# Side chains at a nanobody interface with an SsgA family regulator

The target is an SsgA family sporulation/cell division regulator from Streptomyces.

Target sequence: MSQHLTPVLRAVTAVVSVPDRRGAPLPARLRYDPADPYAVRLSLGRPGTGPVDWVFARDLLAEGLRRPAGEGDVLVFPRHGCLPDTLRIVLRRPGAGAALVELPASETERFLRDTWELVPPGTEAAHAGIESGLARLTARRD

Starting nanobody, numbered sequentially rather than by an antibody scheme: QVQLVESGGGLVQVGGSLRLSCVVSGSVGSIWAMGWYRQAPGKRREMVADIYVGGITEYAGSVKGRFTISRDNAKKTSYLQMNNVKPEDTGVYYCRLYTRGTYWGQGTQVTVSS

Predicted complex (target, then binder):
Amino acid sequence: MSQHLTPVLRAVTAVVSVPDRRGAPLPARLRYDPADPYAVRLSLGRPGTGPVDWVFARDLLAEGLRRPAGEGDVLVFPRHGCLPDTLRIVLRRPGAGAALVELPASETERFLRDTWELVPPGTEAAHAGIESGLARLTARRD
Amino acid sequence: QVQLVESGGGLVQVGGSLRLSCVVSGSVGSIWAMGWYRQAPGKRREMVADIYVGGITEYAGSVKGRFTISRDNAKKTSYLQMNNVKPEDTGVYYCRLYTRGTYWGQGTQVTVSS
């Protein structure tokens, strides 16, 4: 019997900086959907006002909490002693520049723990298979 | 085989200026950020400045407005321009390289005298 798991969602305040500008607070959300079990979504901006979404590996976020980690357009840097509760994320687009996003490290850790309780690391493929089977069933017509 | 070599440290009078340099040698891959940390006698090593790929900079509050970090990507070098130095700026300054790993230089001494 297929079942729908409730996504993990955590609202936080980010501080967003671009070159030559002071950081400014911005509402942000971390989302994990077990139907896309390898990825997390970071949404920057208020809901309903066209927030900017970034999707990247759950494992990248987890690694970046311990040591600098990166692939492609997303780099994650761990807290340092002067800023003990700040996770730093650098977001890049080719030809569009870069932004630094500071998130509460403790809230990000709690988010990841909640996602691991929902879909333990190493079990992601089974959840992708469940969703694929559900999609096949729901695609049937009258 | 990655090495970080700091230079430019020394004695400087209060209110003076000093420029530190850090050259990265060896095969390092993509450089994600470079930074400077410092350690005063009897204190923990603290962040001074970081510069990320894309040019975004971050400074400790105690040096903001007085110190400037910059980088030369072609030379794989970061610079720390220290202006209007104060006695509390005395310490060993370490270059930090952020890539897939984290690397530190050996440090260069800065001594601020009145």

Every statement about binding here rests on prediction, with structures and outcomes alike computed rather than measured.

## The surface around target F77

Trial 1, V53L+Y98L, is disfavored by the calculation, so the starting design remains the incumbent, the best design so far. Binder L53 keeps valine's contact with target R92 and adds L75, while binder L98 still meets target F77. However, the salt bridge from binder D50 to target R88 disappears, which may outweigh the added contact.

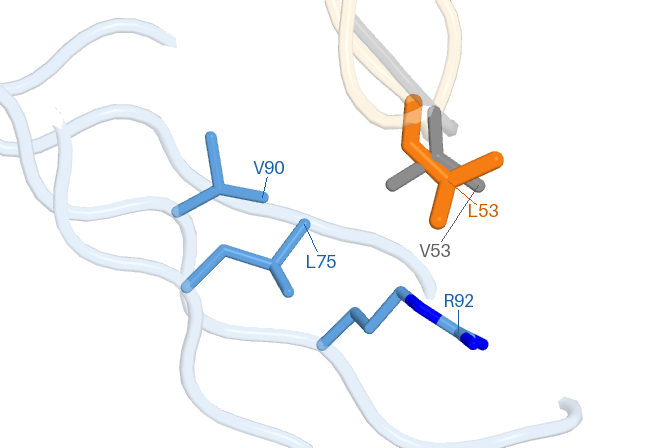
V53L beside target L75, V90 and R92, with the old side chain gray, the new one orange and target residues blue. These views use one predicted model apiece and draw its polar contacts as dashes; the text follows the consensus of the predictions, so the two can differ.

In trial 2, the calculation strongly disfavors W32F. The binder's tryptophan, in CDR1, lies across target P68, A69, G70, L75 and F77. Phenylalanine misses G70, and binder M47 separates from target C82. A single ring probably covers this broad patch less fully than the larger indole.

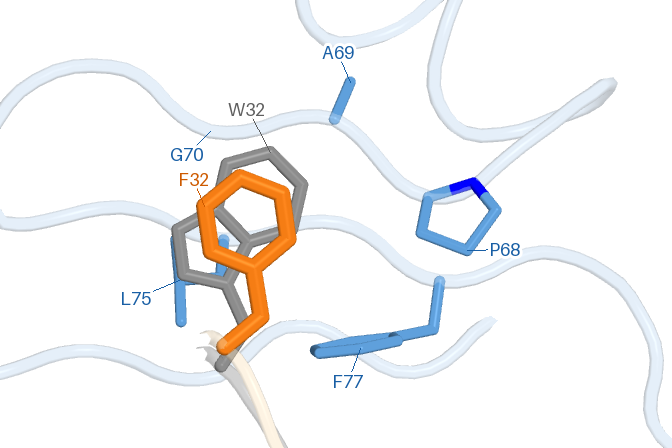
W32F with target P68, A69, G70, L75 and F77.

Trial 3, A33V+V53E, is also strongly disfavored. In the incumbent, binder A33 touches target F77 and binder V53 rests against target R92, but the variant cannot be placed reliably. Glutamate beside arginine might seem attractive, yet there are no dependable new contacts to show what either mutation does.

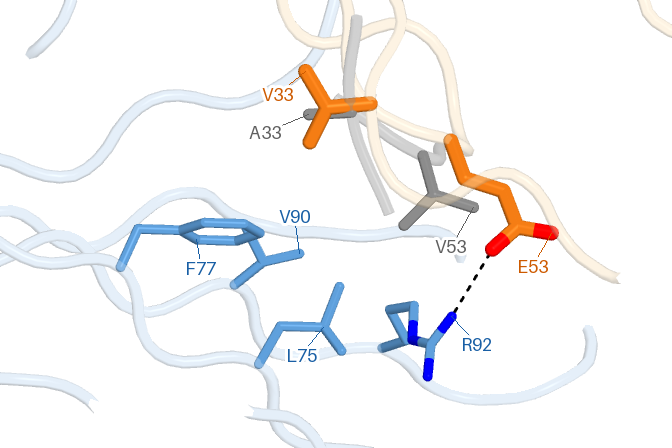
A33V+V53E with target L75, F77, V90 and R92.

The calculation heavily disfavors Y52L+V53T in trial 4. Binder Y52, in CDR2, sits against target F77, V90 and L100 and hydrogen-bonds to R88. Leucine lacks both its ring and its hydroxyl, while threonine adds polarity beside target R92. No trustworthy complex emerges, and either change could be responsible.

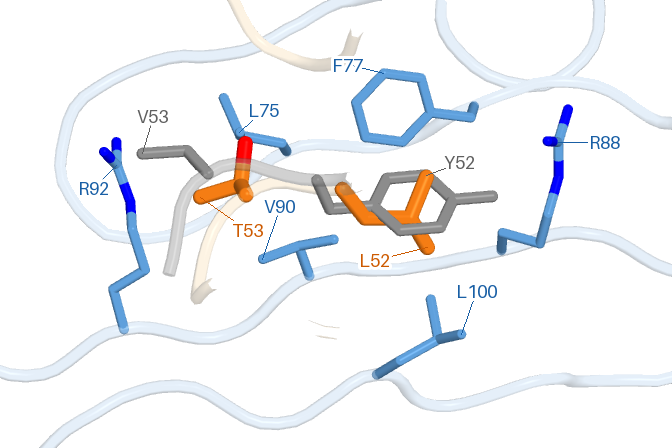
Y52L+V53T laid onto the earlier pose, with target F77, R88, V90, R92 and L100.

Trial 5 makes W32F+Y98F and is strongly disfavored. Binder F98, in CDR3, keeps target F77 and adds P68, but binder D50 loses its salt bridge to target R88. This time binder F32 reaches all of tryptophan's partners, including target G70. That contact therefore cannot explain both phenylalanine results, whereas the smaller ring area could.

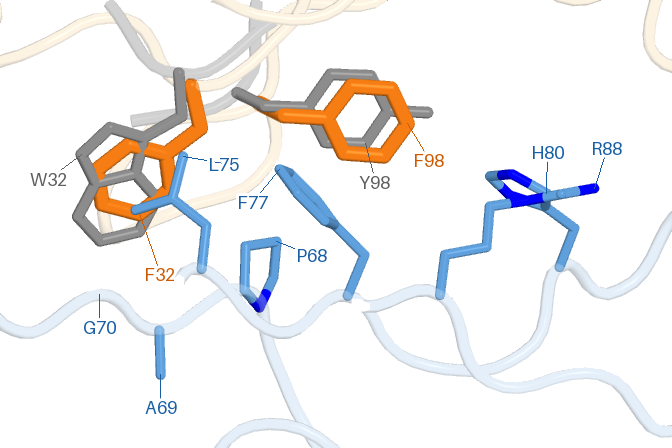
W32F+Y98F with target P68, G70, L75, F77 and R88.

## CDR2 and the target's strands

V53F+Y98L, in trial 6, is disfavored by a wide margin. The old side chains touch target R92 and F77, respectively, and the variant has no reliable placement. It differs from trial 1 only in having phenylalanine rather than leucine at binder position 53, which suggests that a bulky, rigid ring fits poorly there.

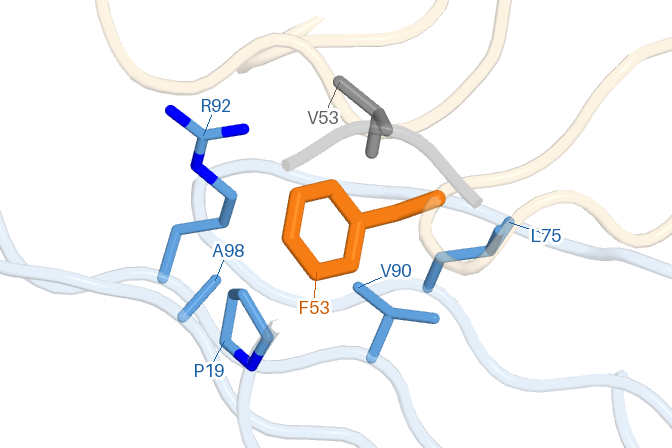
V53F with target P19, L75, V90, R92 and A98.

Trial 7 brings Y52N+V53I, which the calculation strongly disfavors. Isoleucine is a modest enlargement next to target R92, while asparagine replaces the ring against target F77, V90 and L100 with a short polar group. Lost hydrophobic coverage is a plausible cause, though the new arrangement is too uncertain to confirm it.

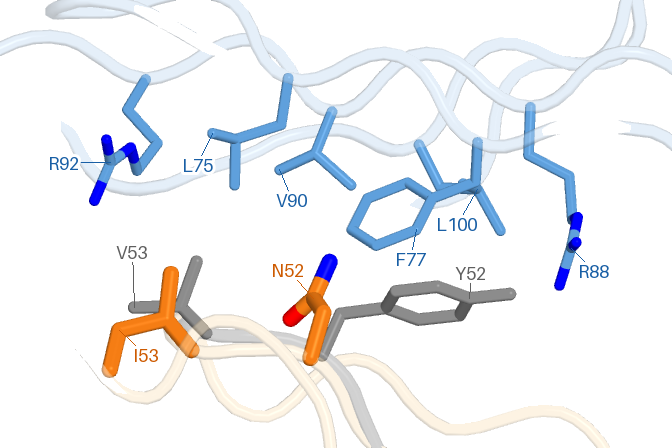
Y52N+V53I superimposed on the earlier pose, with target F77, V90, R92 and L100.

In trial 8, W32Y+Y52K is heavily disfavored. The nanobody adopts a different pose, in which binder Y32 has no lasting partner and binder K52 only grazes target D36. Changing both aromatic residues that flank target F77 apparently removes too much of what holds the original orientation.

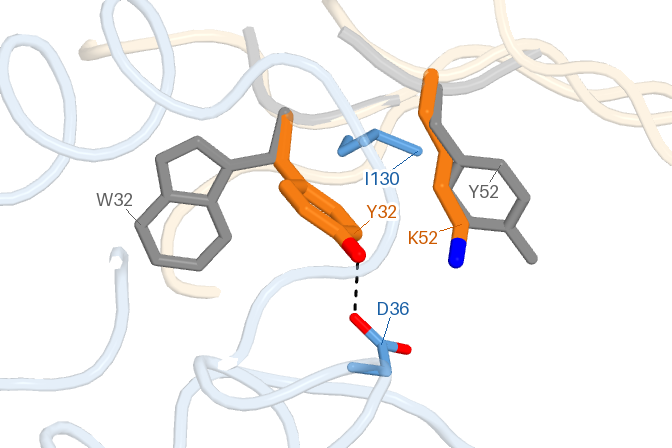
W32Y+Y52K with the old binder laid onto the new pose, near target D36 and I130.

Trial 9, I56M, is favored by the calculation and becomes the incumbent. This CDR2 residue keeps its contacts with target V18, P19, A98, A99 and L100, and now reaches V90 too. Methionine's longer, unbranched chain probably adapts better to this nonpolar surface. Elsewhere, binder Y37 and E58 gain hydrogen bonds to target H80, while binder M47 leaves target C82, so some of the benefit may be indirect.

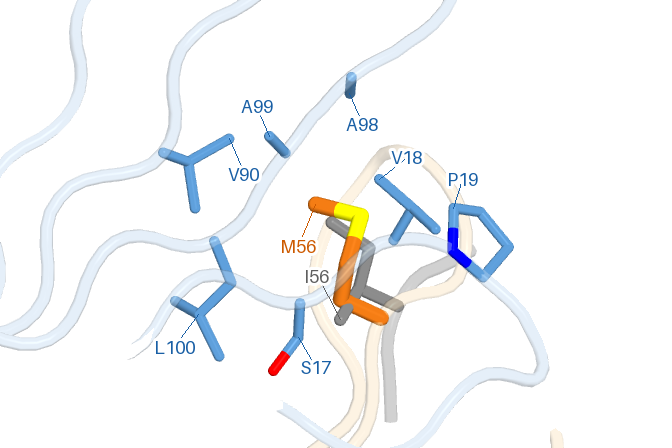
I56M with target V18, P19, V90, A98, A99 and L100.

## The CDR1 and CDR2 loops

The calculation is essentially indifferent to G29S in trial 10. Neither glycine nor serine at this CDR1 position makes sustained contact with the target, which fits the neutral result. The mutation is not carried forward.

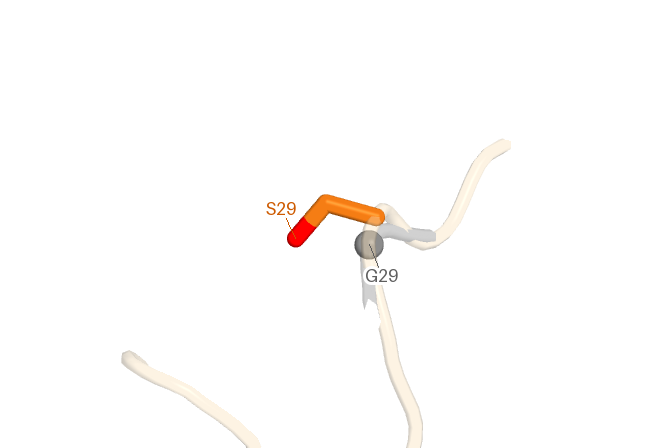
G29S, with no target residue near enough to be drawn.

Trial 11, Y52L+M56I, is strongly disfavored. It removes the ring beside target F77 and the methionine that reaches target V90, and leaves no convincing complex. Because M56I restores the original residue, this variant is simply the starting design with Y52L. In that background, leucine at binder position 52 is enough to unsettle the predicted interface.

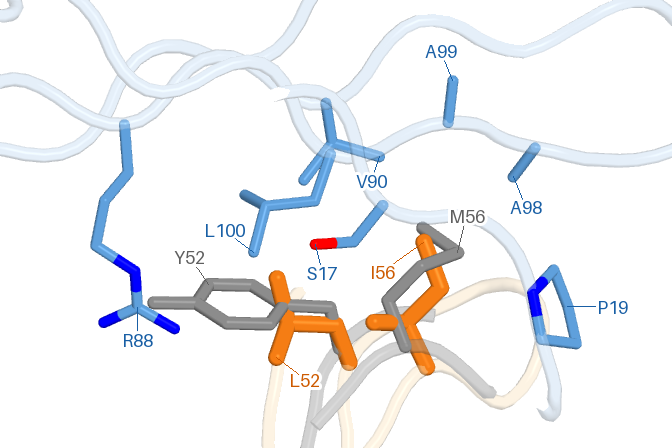
Y52L+M56I with target P19, R88, V90, A98 and L100.

With Y52E+V53E, trial 12 is heavily disfavored by the calculation. In the incumbent, binder Y52 covers target F77, V90 and L100, while binder V53 only brushes target L75, V90, R92 and A98. The variant's position is unresolved. Although target R88 and R92 are close by, the cost of burying carboxylates on a largely hydrophobic surface probably exceeds any attraction.

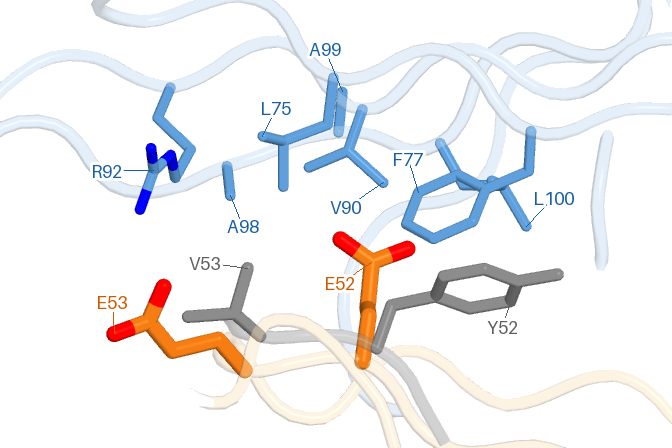
Y52E+V53E laid onto the earlier pose, with target L75, F77, V90, R92 and L100.

## CDR3 and the loop at target H80

The calculation favors E58T+Y98D in trial 13, and both mutations join M56 in the incumbent. Binder E58 has a hydrogen bond to target H80 and a salt bridge to R88, but lies near the negative charge of target E102. Threonine trades all of these for contact with target L100. Binder D98 retains tyrosine's contacts with target P68 and F77 and adds a hydrogen bond to H80.

The framework shifts too. Binder Y37 exchanges its hydrogen bond to target H80 for contact with C82, binder M47 leaves H80, and binder R44 meets target L83 while nearing the like-charged R79. Relief of repulsion at position 58 or the new bond at 98 could explain the gain, but the trial cannot separate them.

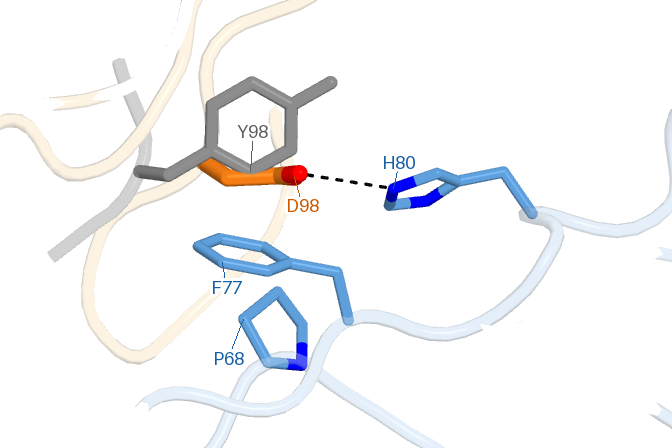
Y98D with target P68, F77 and H80.

Trial 14, G54I+R96Q, is disfavored. Where binder G54 merely skims target P19 and A98, isoleucine presses against V90, R92 and A98. Binder M56, however, loses target V90 and A98 and picks up S17, as though displaced by its neighbor. Binder Q96 also gives up arginine's contact and hydrogen bond with target H80. Either loss could cancel the value of the new packing.

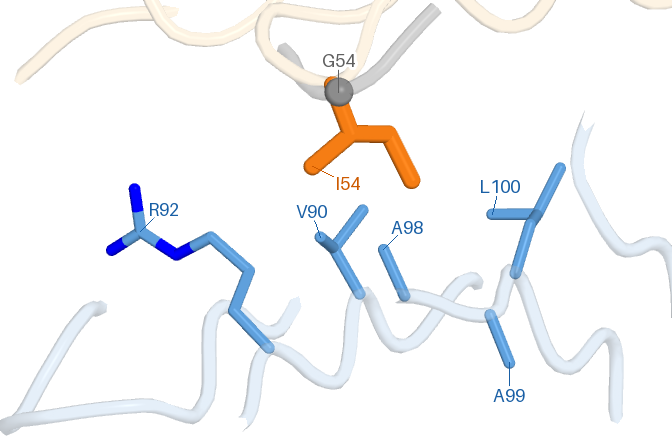
G54I with target V90, R92, A98, A99 and L100.

## The patch around target F77, R88 and V90

In trial 15, Y52F+G101S is favored by the calculation, and both mutations pass into the incumbent. Binder F52 still touches target F77, R88, V90 and L100 without the hydrogen bond to R88, so the hydroxyl appears dispensable. In CDR3, S101 loses glycine's faint contact with target P68. Binder Y37 now lies against target H80 and hydrogen-bonds to it again, binder R44 moves away from target R79, and binder R44 and R45 release target L83. Neither mutation can be credited alone.

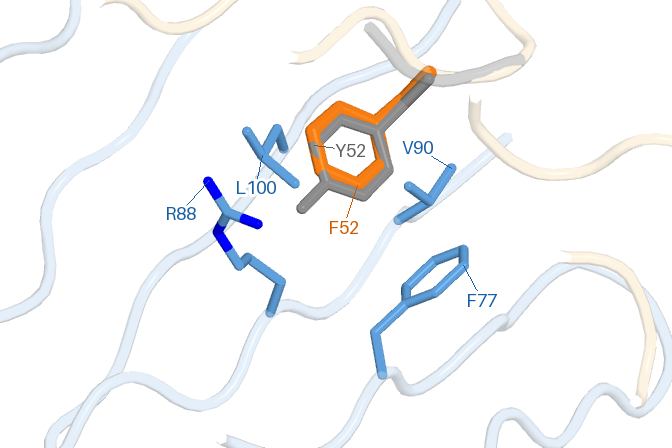
Y52F with target F77, R88, V90 and L100.

A33L, in trial 16, is disfavored. Both alanine and leucine touch target F77, so the larger side chain gains no partner. Binder R96 acquires a hydrogen bond to target H80 but also approaches the positive charge of target R88. Crowding or this repulsion may account for the result.

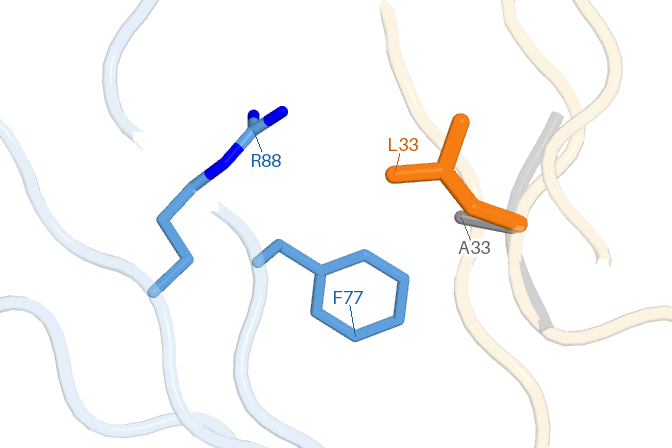
A33L with target F77 and R88.

The calculation strongly disfavors F52L+M56I in trial 17. Binder L52 keeps target F77, R88 and V90 but loses L100, and binder I56 retains only L100 from methionine's broad patch. Binder Y37 and R45 also part from target C82. Together, the branched replacements seem unable to span the hydrophobic surface.

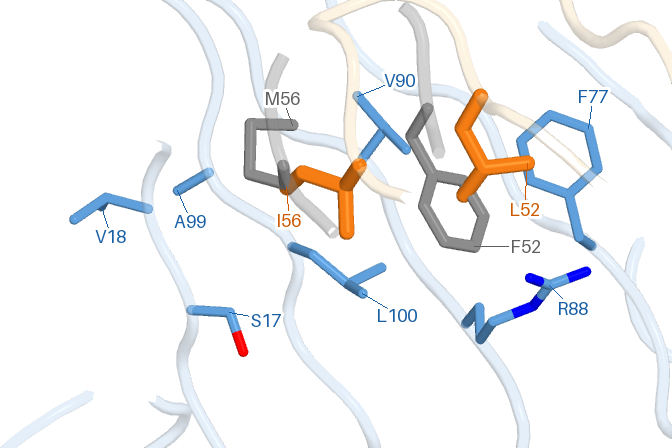
F52L+M56I with target V18, F77, R88, V90 and L100.

Trial 18, F52D+G54N, is heavily disfavored. Aspartate puts a charge where the ring meets target F77, V90 and L100, and asparagine adds bulk near target A98. No dependable complex is predicted, as with the earlier variant carrying glutamate at binder position 52, although both include a second mutation.

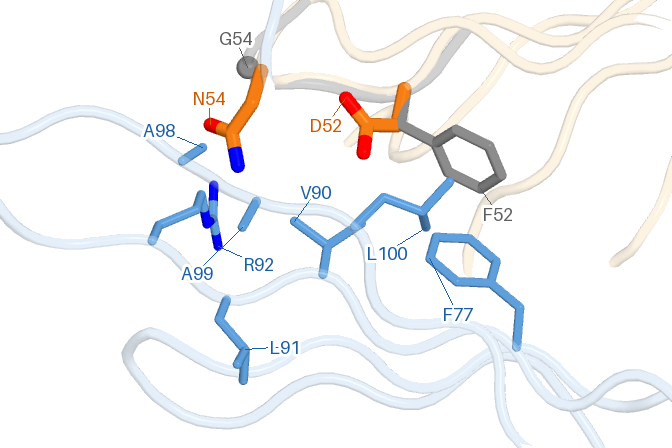
F52D+G54N laid onto the earlier pose, with target F77, V90, R92, A98 and L100.

## The whole interface

The best design overall comes from trial 15 and carries Y52F+I56M+E58T+Y98D+G101S. The calculation favors it strongly over the start and models its interface with confidence.

Final sequence: QVQLVESGGGLVQVGGSLRLSCVVSGSVGSIWAMGWYRQAPGKRREMVADIFVGGMTTYAGSVKGRFTISRDNAKKTSYLQMNNVKPEDTGVYYCRLDTRSTYWGQGTQVTVSS

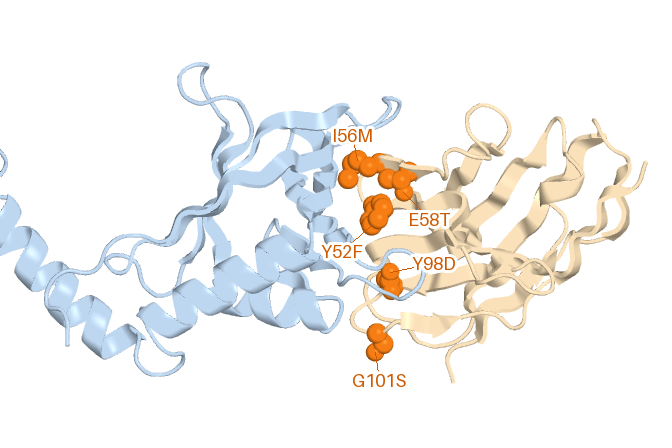
The final complex, with the target pale blue, the binder pale orange and side chains that differ from the start as orange spheres.

The predictions favor a binder that covers the target's hydrophobic surface with well-fitted side chains. Binder position 32 prefers tryptophan across the patch from target P68 to F77. Position 52 calls for an aromatic ring against target F77, V90 and L100, and position 56 does better with methionine than isoleucine between target V18 and V90. Their neighbors A33, V53 and G54 are best left small, although only position 33 is tested singly.

Around this core, the favored design pairs binder D50 and T58 with target R88, through a salt bridge and a hydrogen bond, and sets binder Y37, R45 and R96 against the target's H80 to C82 loop. Neutral T58 and acidic D98 are favored as a pair. The predictions argue against shrinking the ring at 32, making 52 nonaromatic, or placing acids on the hydrophobic patch merely because a target arginine is near.